Mutations in a nanobody designed against a pyridoxamine 5'-phosphate oxidase family protein

The target, a pyridoxamine 5'-phosphate oxidase family protein from a Chloroflexota bacterium: MIDWTEELLTQIEAFSRVALSYPGIDGYPVVLPLPLAFDRDKRCFTLPIPHQRPVPASMEQVSLTLLRYDEQMKGERYLLLYGHMTETGKDWTFTPSHVVLRQWRRRA

The starting nanobody, numbered sequentially along the chain: QVQLVESGGGLVQAGGSLRLSCAASGSGSAFNLAGWYRQAPGKQRELVAAILFDGNINYADSVKGRFTLSRDNAKNTVYLQMNSLKPEDTAVYYCNVLAFREYWGQGTQVTVSS

The two are predicted to dock like this:
């Protein structure tokens, strides 16, 4: 499971752009760019549901890719989260279950 | 299921050029990240270049100025133009696409002779 250290929480909050991906009804990926809305205490993300969203084939196999520009490394950095989503009123809630760090580097 | 079809590898003399292509099956432009990794014998797989869903491109320092990543959204294809090739660029190059799951191509060999 996820080790929710203060370092991880702080790093998540430094991201500003996200892309949600889930399987469409044809089994191919749907990708939706969304604003970042992370709840540090609940350790989940609020996802505004697009008005014309493609219907997901599954809410249990979902990914959220977080992106930011790192000024010291002068490049884009990303953090990939796997998890599931649930519909909460007019929004979806993404609950991560697994973190994959691909290009994660923190400079002193 | 998304399948990645790689092409464009081969043997080339130092200073030459190659263009790699990676075509993804299924829905067009549906990715969080797409790009290329490479792995030389006895070395770890390393990032070469990646294009993100917002259009920004990240290059490894060793290839900046020589390699250019581009994307054709209509064809759901990413390209890696490799110029001024060096023997150190010899490796298997893998296409990588990140969506609700991770997809990898089978790899294409690039060999740069001196």
């Amino acid at each position: 499971m996820i080790d929710w250290t203060e370092e991880l929480l702080t790093q998540i909050e430094a991201f500003s752009r996200v892309a949600l991906s889930y399987p469409g009804i044809d089994g191919y990926p749907v990708v939706l760019p969304l604003p970042l809305a992370f709840d540090r205490d609940k350790r989940c993300f609020t996802l505004p549901i697009p008005h014309q969203r493609p219907v997901p084939a599954s809410m249990e196999q979902v990914s959220l890719t977080l992106l930011r520009y790192d000024e010291q490394m002068k490049g884009e950095r990303y953090l990939l989260l796997y998890g599931h989503m649930t519909e909460t009123g007019k929004d979806w809630t993404f609950t991560p279950s697994h973190v994959v760090l691909r290009q994660w580097r923190r400079r002193a | 299921q998304v399948q990645l079809v790689e092409s464009g590898g081969g043997l080339v003399q130092a200073g030459g050029s190659l263009r790699l292509s990676c075509a993804a099956s299924g829905s067009g432009s549906a990715f969080n990240l797409a790009g290329w990794y490479r792995q030389a014998p006895g070395k770890q797989r390393e990032l070469v270049a990646a294009i993100l869903f917002d259009g920004n491109i990240n290059y490894a320092d060793s290839v900046k100025g020589r390699f250019t990543l581009s994307r054709d959204n209509a064809k759901n294809t990413v390209y890696l133009q490799m110029n001024s090739l060096k023997p150190e660029d010899t490796a298997v190059y893998y296409c990588n696409v990140l969506a609700f799951r991770e997809y990898w191509g089978q790899g294409t060999q690039v060999t740069v002779s001196s």

All structures and binding effects described here are model predictions, and experiments might show something different.

Round 1 made the mutation G26S in CDR1, where the binder's Gly26 only grazed the target's Tyr28. The variant scored about level with its parent, the starting design. Serine rested more fully against Tyr28, while the binder's Leu52 lost contact with the target's Glu76. There appeared to be room for a small side chain here but little to gain from it, and glycine was kept.

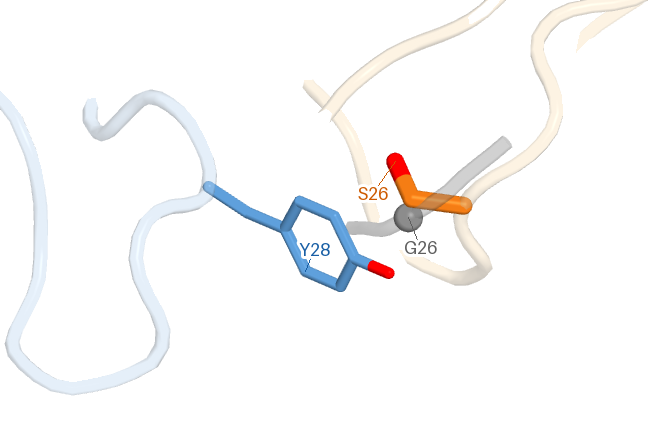
G26S beside the target's Tyr28, with the old side chain in gray, the new one in orange and target residues in blue. These views use one predicted model apiece and draw its polar contacts as dashes; the description keeps to bonds found in a majority of the models.

Round 2 tested A99V in CDR3. The binder's Ala99 lay against the target's Pro29 and made a backbone hydrogen bond to the target's Ser63. Predicted affinity was lower, and the mutation was dropped. Valine still touched Pro29, but the bond to Ser63 was gone and the nanobody sat differently. Its Asn32 gained a hydrogen bond to the target's Ser21, while its Val2 left the target's Tyr28 and Pro29 and its Leu52 left Glu76. The branched side chain was probably too wide to let the loop settle in its original place.

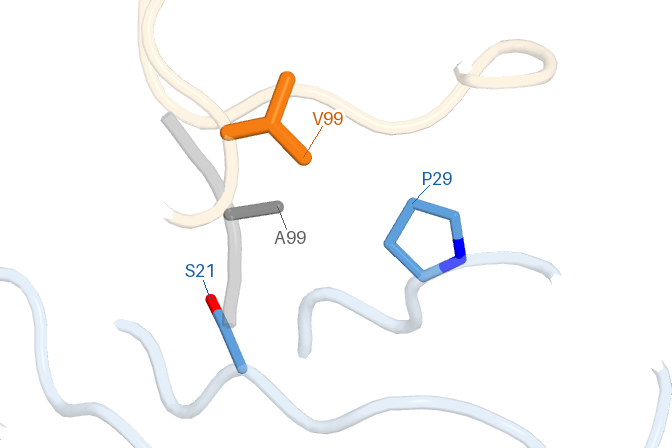
A99V with the target's Ser21 and Pro29.

In round 3, R101N replaced a CDR3 arginine that made only glancing contact with the target's Tyr82. This ranked lower than the parent and was not kept. The variant could not be placed on the target with confidence, so its contacts offered no explanation. The arginine's length or charge may have mattered in a way that its slight contact did not reveal.

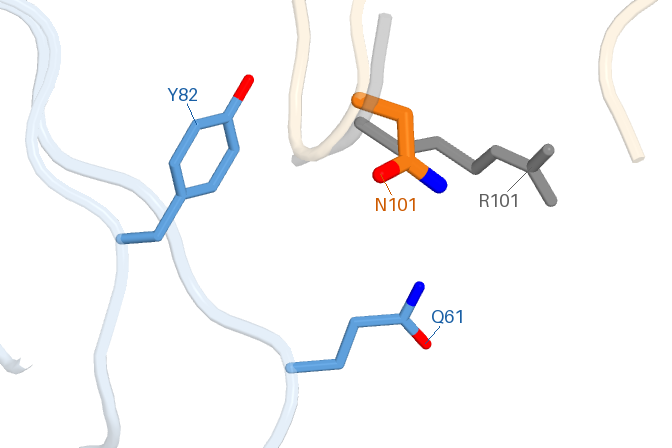
R101N with the target's Gln61 and Tyr82.

Round 4 introduced A30S in CDR1, where the binder's Ala30 leaned on the target's Pro29. The variant scored above the starting design and became the new parent. Serine lay against the target's Val31 instead, and its neighbors in the binder joined in, with Phe31 reaching Pro29 and Asn32 reaching Val31. The benefit seemed to come from a small reseating of CDR1 along this target strand, more than from any particular bond made by the hydroxyl.

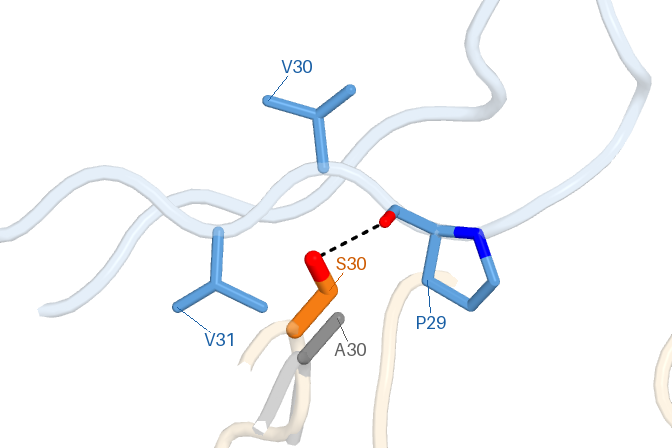
A30S with the target's Pro29, Val30 and Val31.

Round 5 returned to the binder's Gly26, still at the fringe of the target's Tyr28, with G26E. The mutation was predicted to be damaging, and the parent was retained. Glutamate scarcely reached Tyr28, and the binder's Phe31 and Asn32 gave up their recently acquired contacts with the target's Pro29 and Val31. Since serine had been tolerated, a need for glycine itself was unlikely. A longer, charged side chain with no partner may have unsettled the loop.

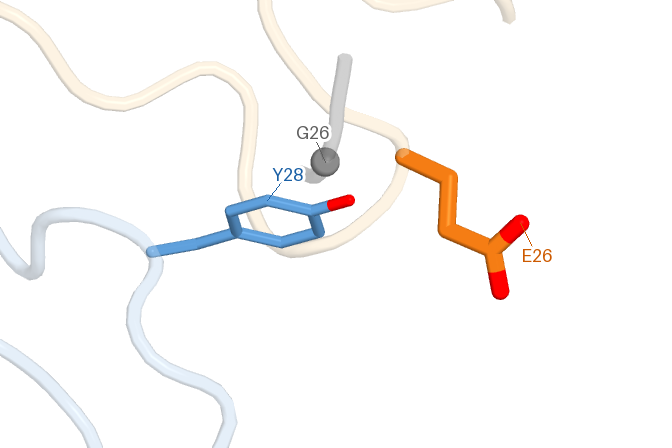
G26E beside the target's Tyr28.

Round 6 moved to CDR2 with N58I, replacing an asparagine that lay against the target's Glu76. The ranking was essentially unchanged, so asparagine stayed. Isoleucine only brushed the target's Tyr69, although the binder's Asp54 now hydrogen-bonded to that tyrosine and its Asn56 rested against it. Meanwhile the binder's Phe31 came away from Pro29 and its Leu52 from Glu76. The loop appeared to have traded one set of contacts for another of similar worth.

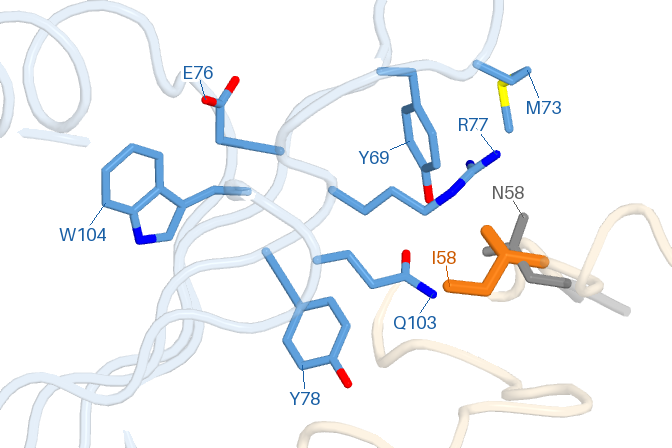
N58I among nearby target residues, including Tyr69, Glu76, Tyr78 and Trp104.

In round 7 the mutation was N32H. The binder's Asn32, in CDR1, touched the target's Val31 and Thr65 and hydrogen-bonded to the threonine. The variant scored below the parent and was set aside. Histidine reached the target's Ala19, Leu20, Ser21 and Thr65 and formed hydrogen bonds with Ser63 and Thr65, but it no longer met Val31, and the binder's Leu52 and Asn58 both lost contact with Glu76. The wider reach was evidently not an advantage, perhaps because a bulky polar ring was costly to bury against these strands.

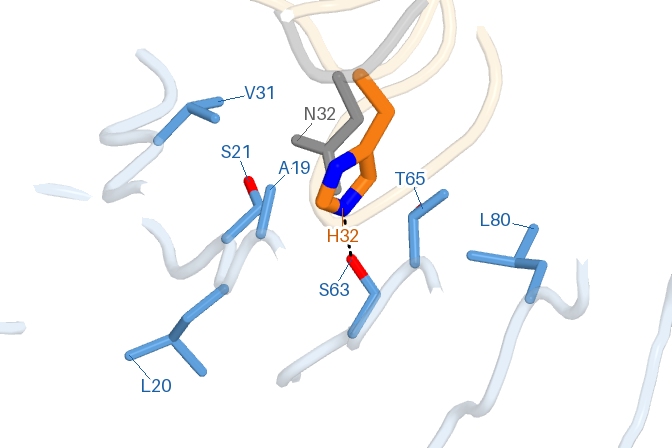
N32H with target residues including Ala19, Ser21, Val31, Ser63 and Thr65.

Round 8 tried N32V on the same asparagine, with its contacts to the target's Val31 and Thr65 and its hydrogen bond to the latter. Predicted affinity was higher, and the variant, now carrying Ser30 and Val32, took over as parent. Valine nestled among the target's Ala19, Val31 and Thr65. The gain came without the hydrogen bond, and despite the binder's Phe31 leaving Pro29 and its Phe53 leaving Arg17 and Val18. Those three target side chains all offer methyl groups, so a compact nonpolar residue probably suited the site better than an amide did.

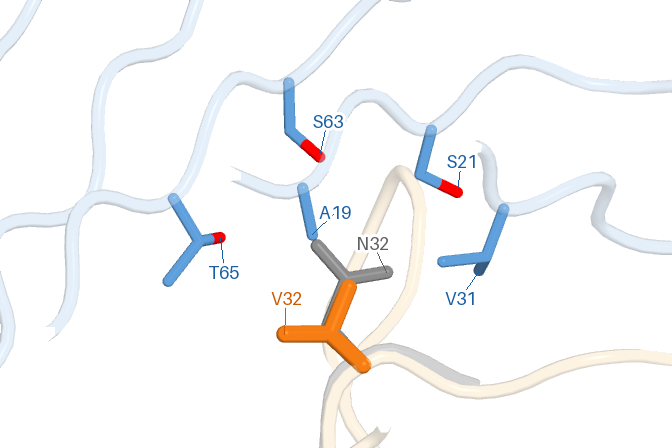
N32V with the target's Ala19, Ser21, Val31, Ser63 and Thr65.

Round 9 tested N56T in CDR2, where the binder's Asn56 hydrogen-bonded to the target's Glu76. The mutation was predicted to be tolerated, but it brought no gain and was not adopted. Threonine lost the bond and made only faint contact with the target's Arg17, and the binder's Leu52 also parted from Glu76. The hydrogen bond apparently contributed little, as often happens when water can take the place of either partner.

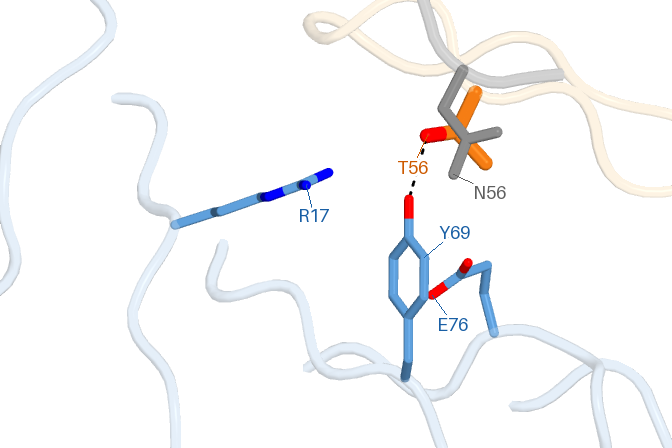
N56T with the target's Arg17, Tyr69 and Glu76.

Round 10 applied S30N. In this parent the binder's Ser30 lay against the target's Val31 and shared a backbone-to-backbone hydrogen bond with the target's Pro29. The two designs ranked about equally, and serine was kept. Asparagine held the Val31 contact without the backbone bond. In CDR2, Asp54 gained a hydrogen bond to the target's Tyr69, while Leu52 and Asn58 drew away from Glu76. Either small polar residue seemed able to support the contact with Val31.

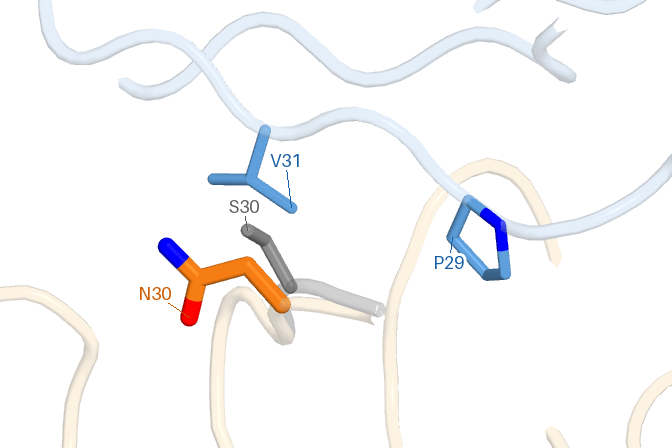
S30N with the target's Pro29 and Val31.

In round 11, L52A shortened a CDR2 leucine that rested against the target's Glu76. This was predicted to be advantageous, and Ala52 joined Ser30 and Val32 in the parent. Alanine itself had only marginal contact with the target's Arg17 and Leu67, but the binder's neighboring Phe53 regained its contact with the target's Val18. Removing the leucine may have let that aromatic ring settle more closely, and may also have spared a carboxylate from lying against a nonpolar group.

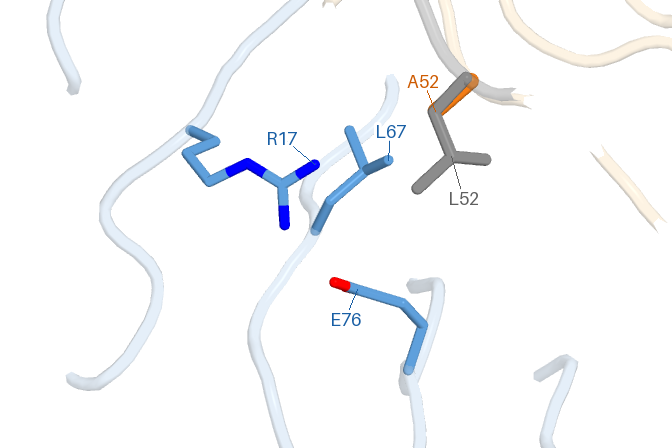
L52A with the target's Arg17, Leu67 and Glu76.

Round 12 made L98F in CDR3, where the binder's Leu98 met the target's Leu80. The variant ranked lower, so leucine remained. Phenylalanine kept the Leu80 contact and extended to the target's Ser63 and Tyr82, with no contacts lost elsewhere. The contacts alone did not account for the decline, though a rigid ring may have been too bulky to fit comfortably in this space.

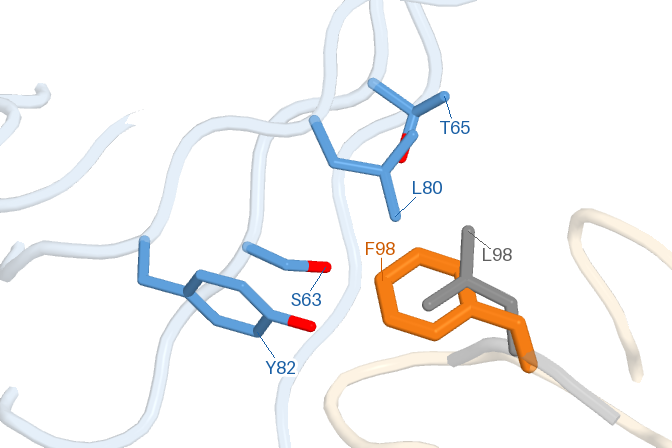
L98F with the target's Ser63, Thr65, Leu80 and Tyr82.

Round 13 repeated N56T, this time on the parent carrying Ala52, in which the binder's Asn56 still hydrogen-bonded to the target's Glu76. Predicted affinity again stayed about the same, and the parent stood. Threonine gave up the bond and just grazed the target's Arg17, with no other changes. The same result in two backgrounds strengthened the inference that this bond was dispensable.

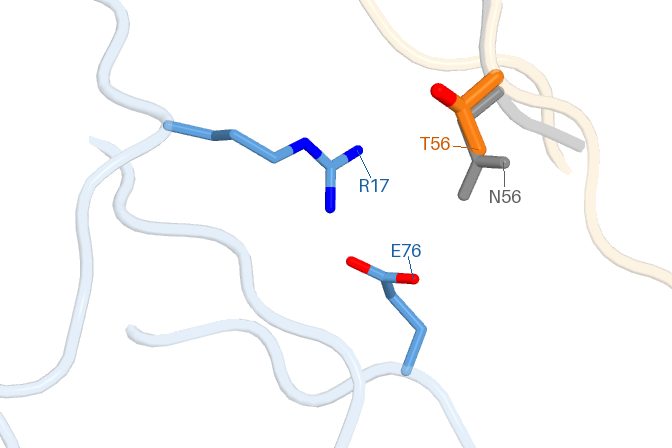
N56T with the target's Arg17 and Glu76.

Round 14 tested L98Q, a polar replacement for the binder leucine that touched the target's Leu80. It scored on a par with the parent and was not carried forward. Glutamine preserved the Leu80 contact and also lay against the target's Tyr82, forming a hydrogen bond with it. Taken with the phenylalanine result, this suggested that moderate size and flexibility mattered more at position 98 than strictly nonpolar character.

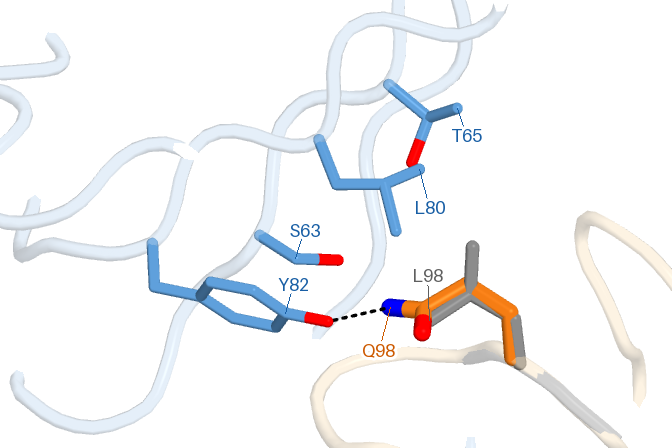
L98Q with the target's Ser63, Thr65, Leu80 and Tyr82.

In round 15, V32L lengthened the CDR1 side chain that sat among the target's Ala19, Val31 and Thr65. The variant scored far below the parent and was discarded. Leucine touched the same residues, but the surrounding interface rearranged. The binder's Phe53 lost Val18 and its Asn58 lost Glu76, while its Phe31 reached Pro29 and its Leu33 and Ala50 met the target's Trp104. As with histidine, the likeliest reading was that the site was too shallow for the side chain, which forced adjustments elsewhere.

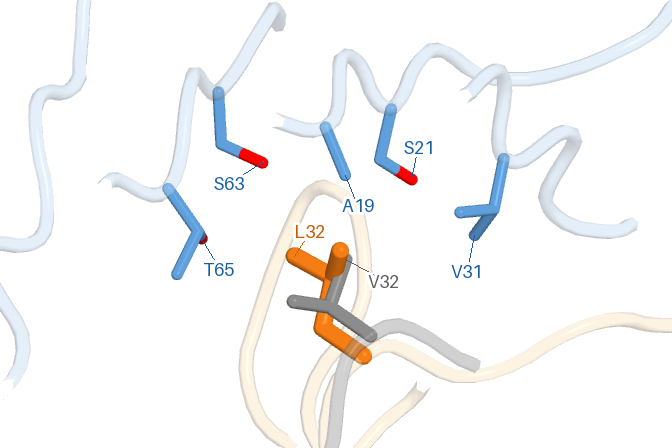
V32L with the target's Ala19, Ser21, Val31, Ser63 and Thr65.

Round 16 replaced the same valine, in contact with the target's Ala19, Val31 and Thr65, through V32P. Predicted affinity was lower, and valine was retained. Proline reached the same target residues, and the binder's Phe53 and Asp54 came to rest against Arg17, but its Ser30 left Val31 and its Asn56 lost the bond to Glu76. Being small and nonpolar was therefore not enough. Proline restricts the backbone and lacks an amide hydrogen, either of which could have disturbed the lie of CDR1.

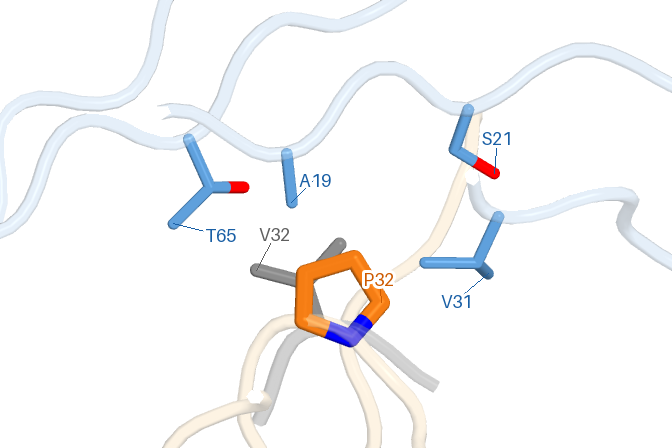
V32P with the target's Ala19, Ser21, Val31 and Thr65.

Round 17 introduced Y103E at the end of CDR3, where the binder's Tyr103 only skimmed the target's Pro29. The mutation was predicted to be damaging and was left out. Glutamate found no lasting partner on the target. Nearby, the binder's Ala99 lost its backbone bond to Ser63 and its Phe100 came off Pro29. Elsewhere its Leu33 reached Leu67, its Leu98 reached Tyr78, and its Asn58 swapped a resting contact with Glu76 for a hydrogen bond. The tyrosine may have helped hold CDR3 in shape, and, as with A99V, a lower rank accompanied loss of the Ser63 bond.

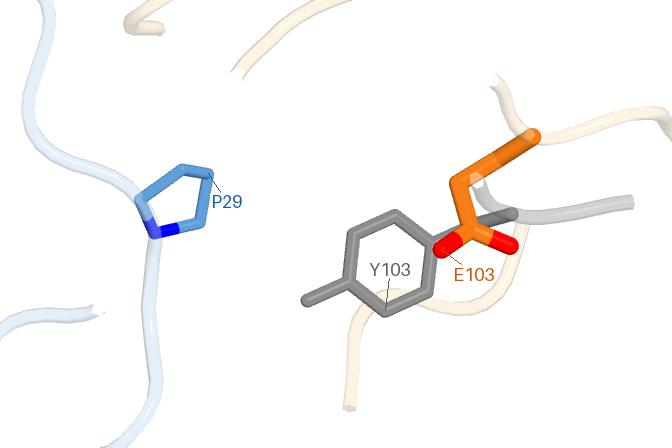
Y103E near the target's Pro29.

Round 18 tested R101K on the CDR3 arginine that lightly brushed the target's Tyr82. The variant ranked about the same as the parent, and arginine stayed. Lysine made no persistent contact with the target. In the binder's framework, Ala50 met the target's Trp104 and Asp61 formed a salt bridge with its Arg105, although Lys64 also came near that like charge. Because lysine was tolerated where asparagine had not been, a long, positively charged side chain may be what this position needed, though the two were tested on different parents.

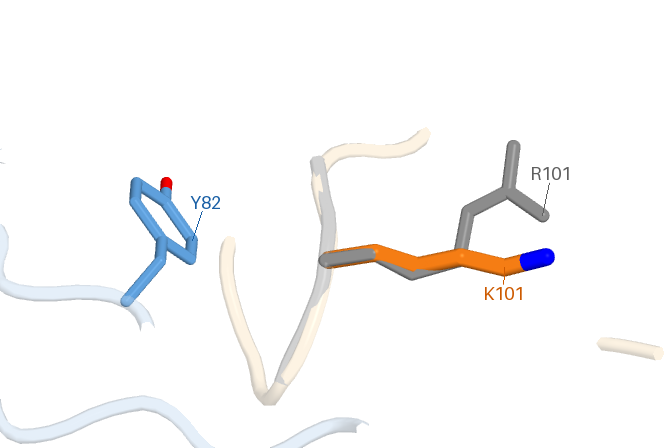
R101K near the target's Tyr82.

The best design was the one reached in round 11, which combined A30S, N32V and L52A. It ranked far higher than the starting nanobody, and its interface was predicted with confidence.

Its sequence: QVQLVESGGGLVQAGGSLRLSCAASGSGSSFVLAGWYRQAPGKQRELVAAIAFDGNINYADSVKGRFTLSRDNAKNTVYLQMNSLKPEDTAVYYCNVLAFREYWGQGTQVTVSS

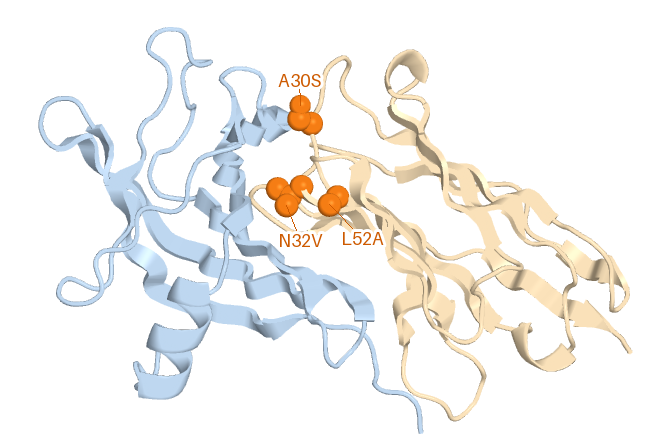
The whole final complex, with the target in pale blue, the binder in pale orange and the side chains that differ from the start as orange spheres.

For this target, the predictions favored a close fit against the strands bearing Ala19, Ser21, Pro29, Val31, Ser63 and Thr65. Binder position 32 was especially sensitive and did best with a compact, branched, nonpolar valine, ahead of asparagine, histidine, proline and leucine. Position 30 favored a small polar residue, serine or asparagine, against the target's Val31. In CDR2, alanine was preferred to leucine at 52, beside a Phe53 that covered the target's Val18, Ala19, Pro33 and Leu67. In CDR3, the predictions favored alanine at 99 with its backbone bond to Ser63, leucine or glutamine at 98 against Leu80, arginine or lysine at 101, and tyrosine at 103.

Other binder residues contributed contacts but were never mutated, so their importance remained an inference. Phe100 lay across the target's Ser21, Tyr22, Pro23, Pro29 and Gln61, with a backbone bond to Ser21. Val2 met Tyr28 and Pro29, Leu33 met Tyr78, and Leu47 met Trp104. Asp54 paired with the target's Arg17, and Glu102 and Tyr37 with its Arg102. Binder positions 56 and 58 accepted the substitutions tried and looked less critical. The predictions argued against added bulk at 32, 98 and 99, proline at 32, asparagine at 101, and glutamate at 26 or 103, and they did not reward a side chain simply for touching more of the target.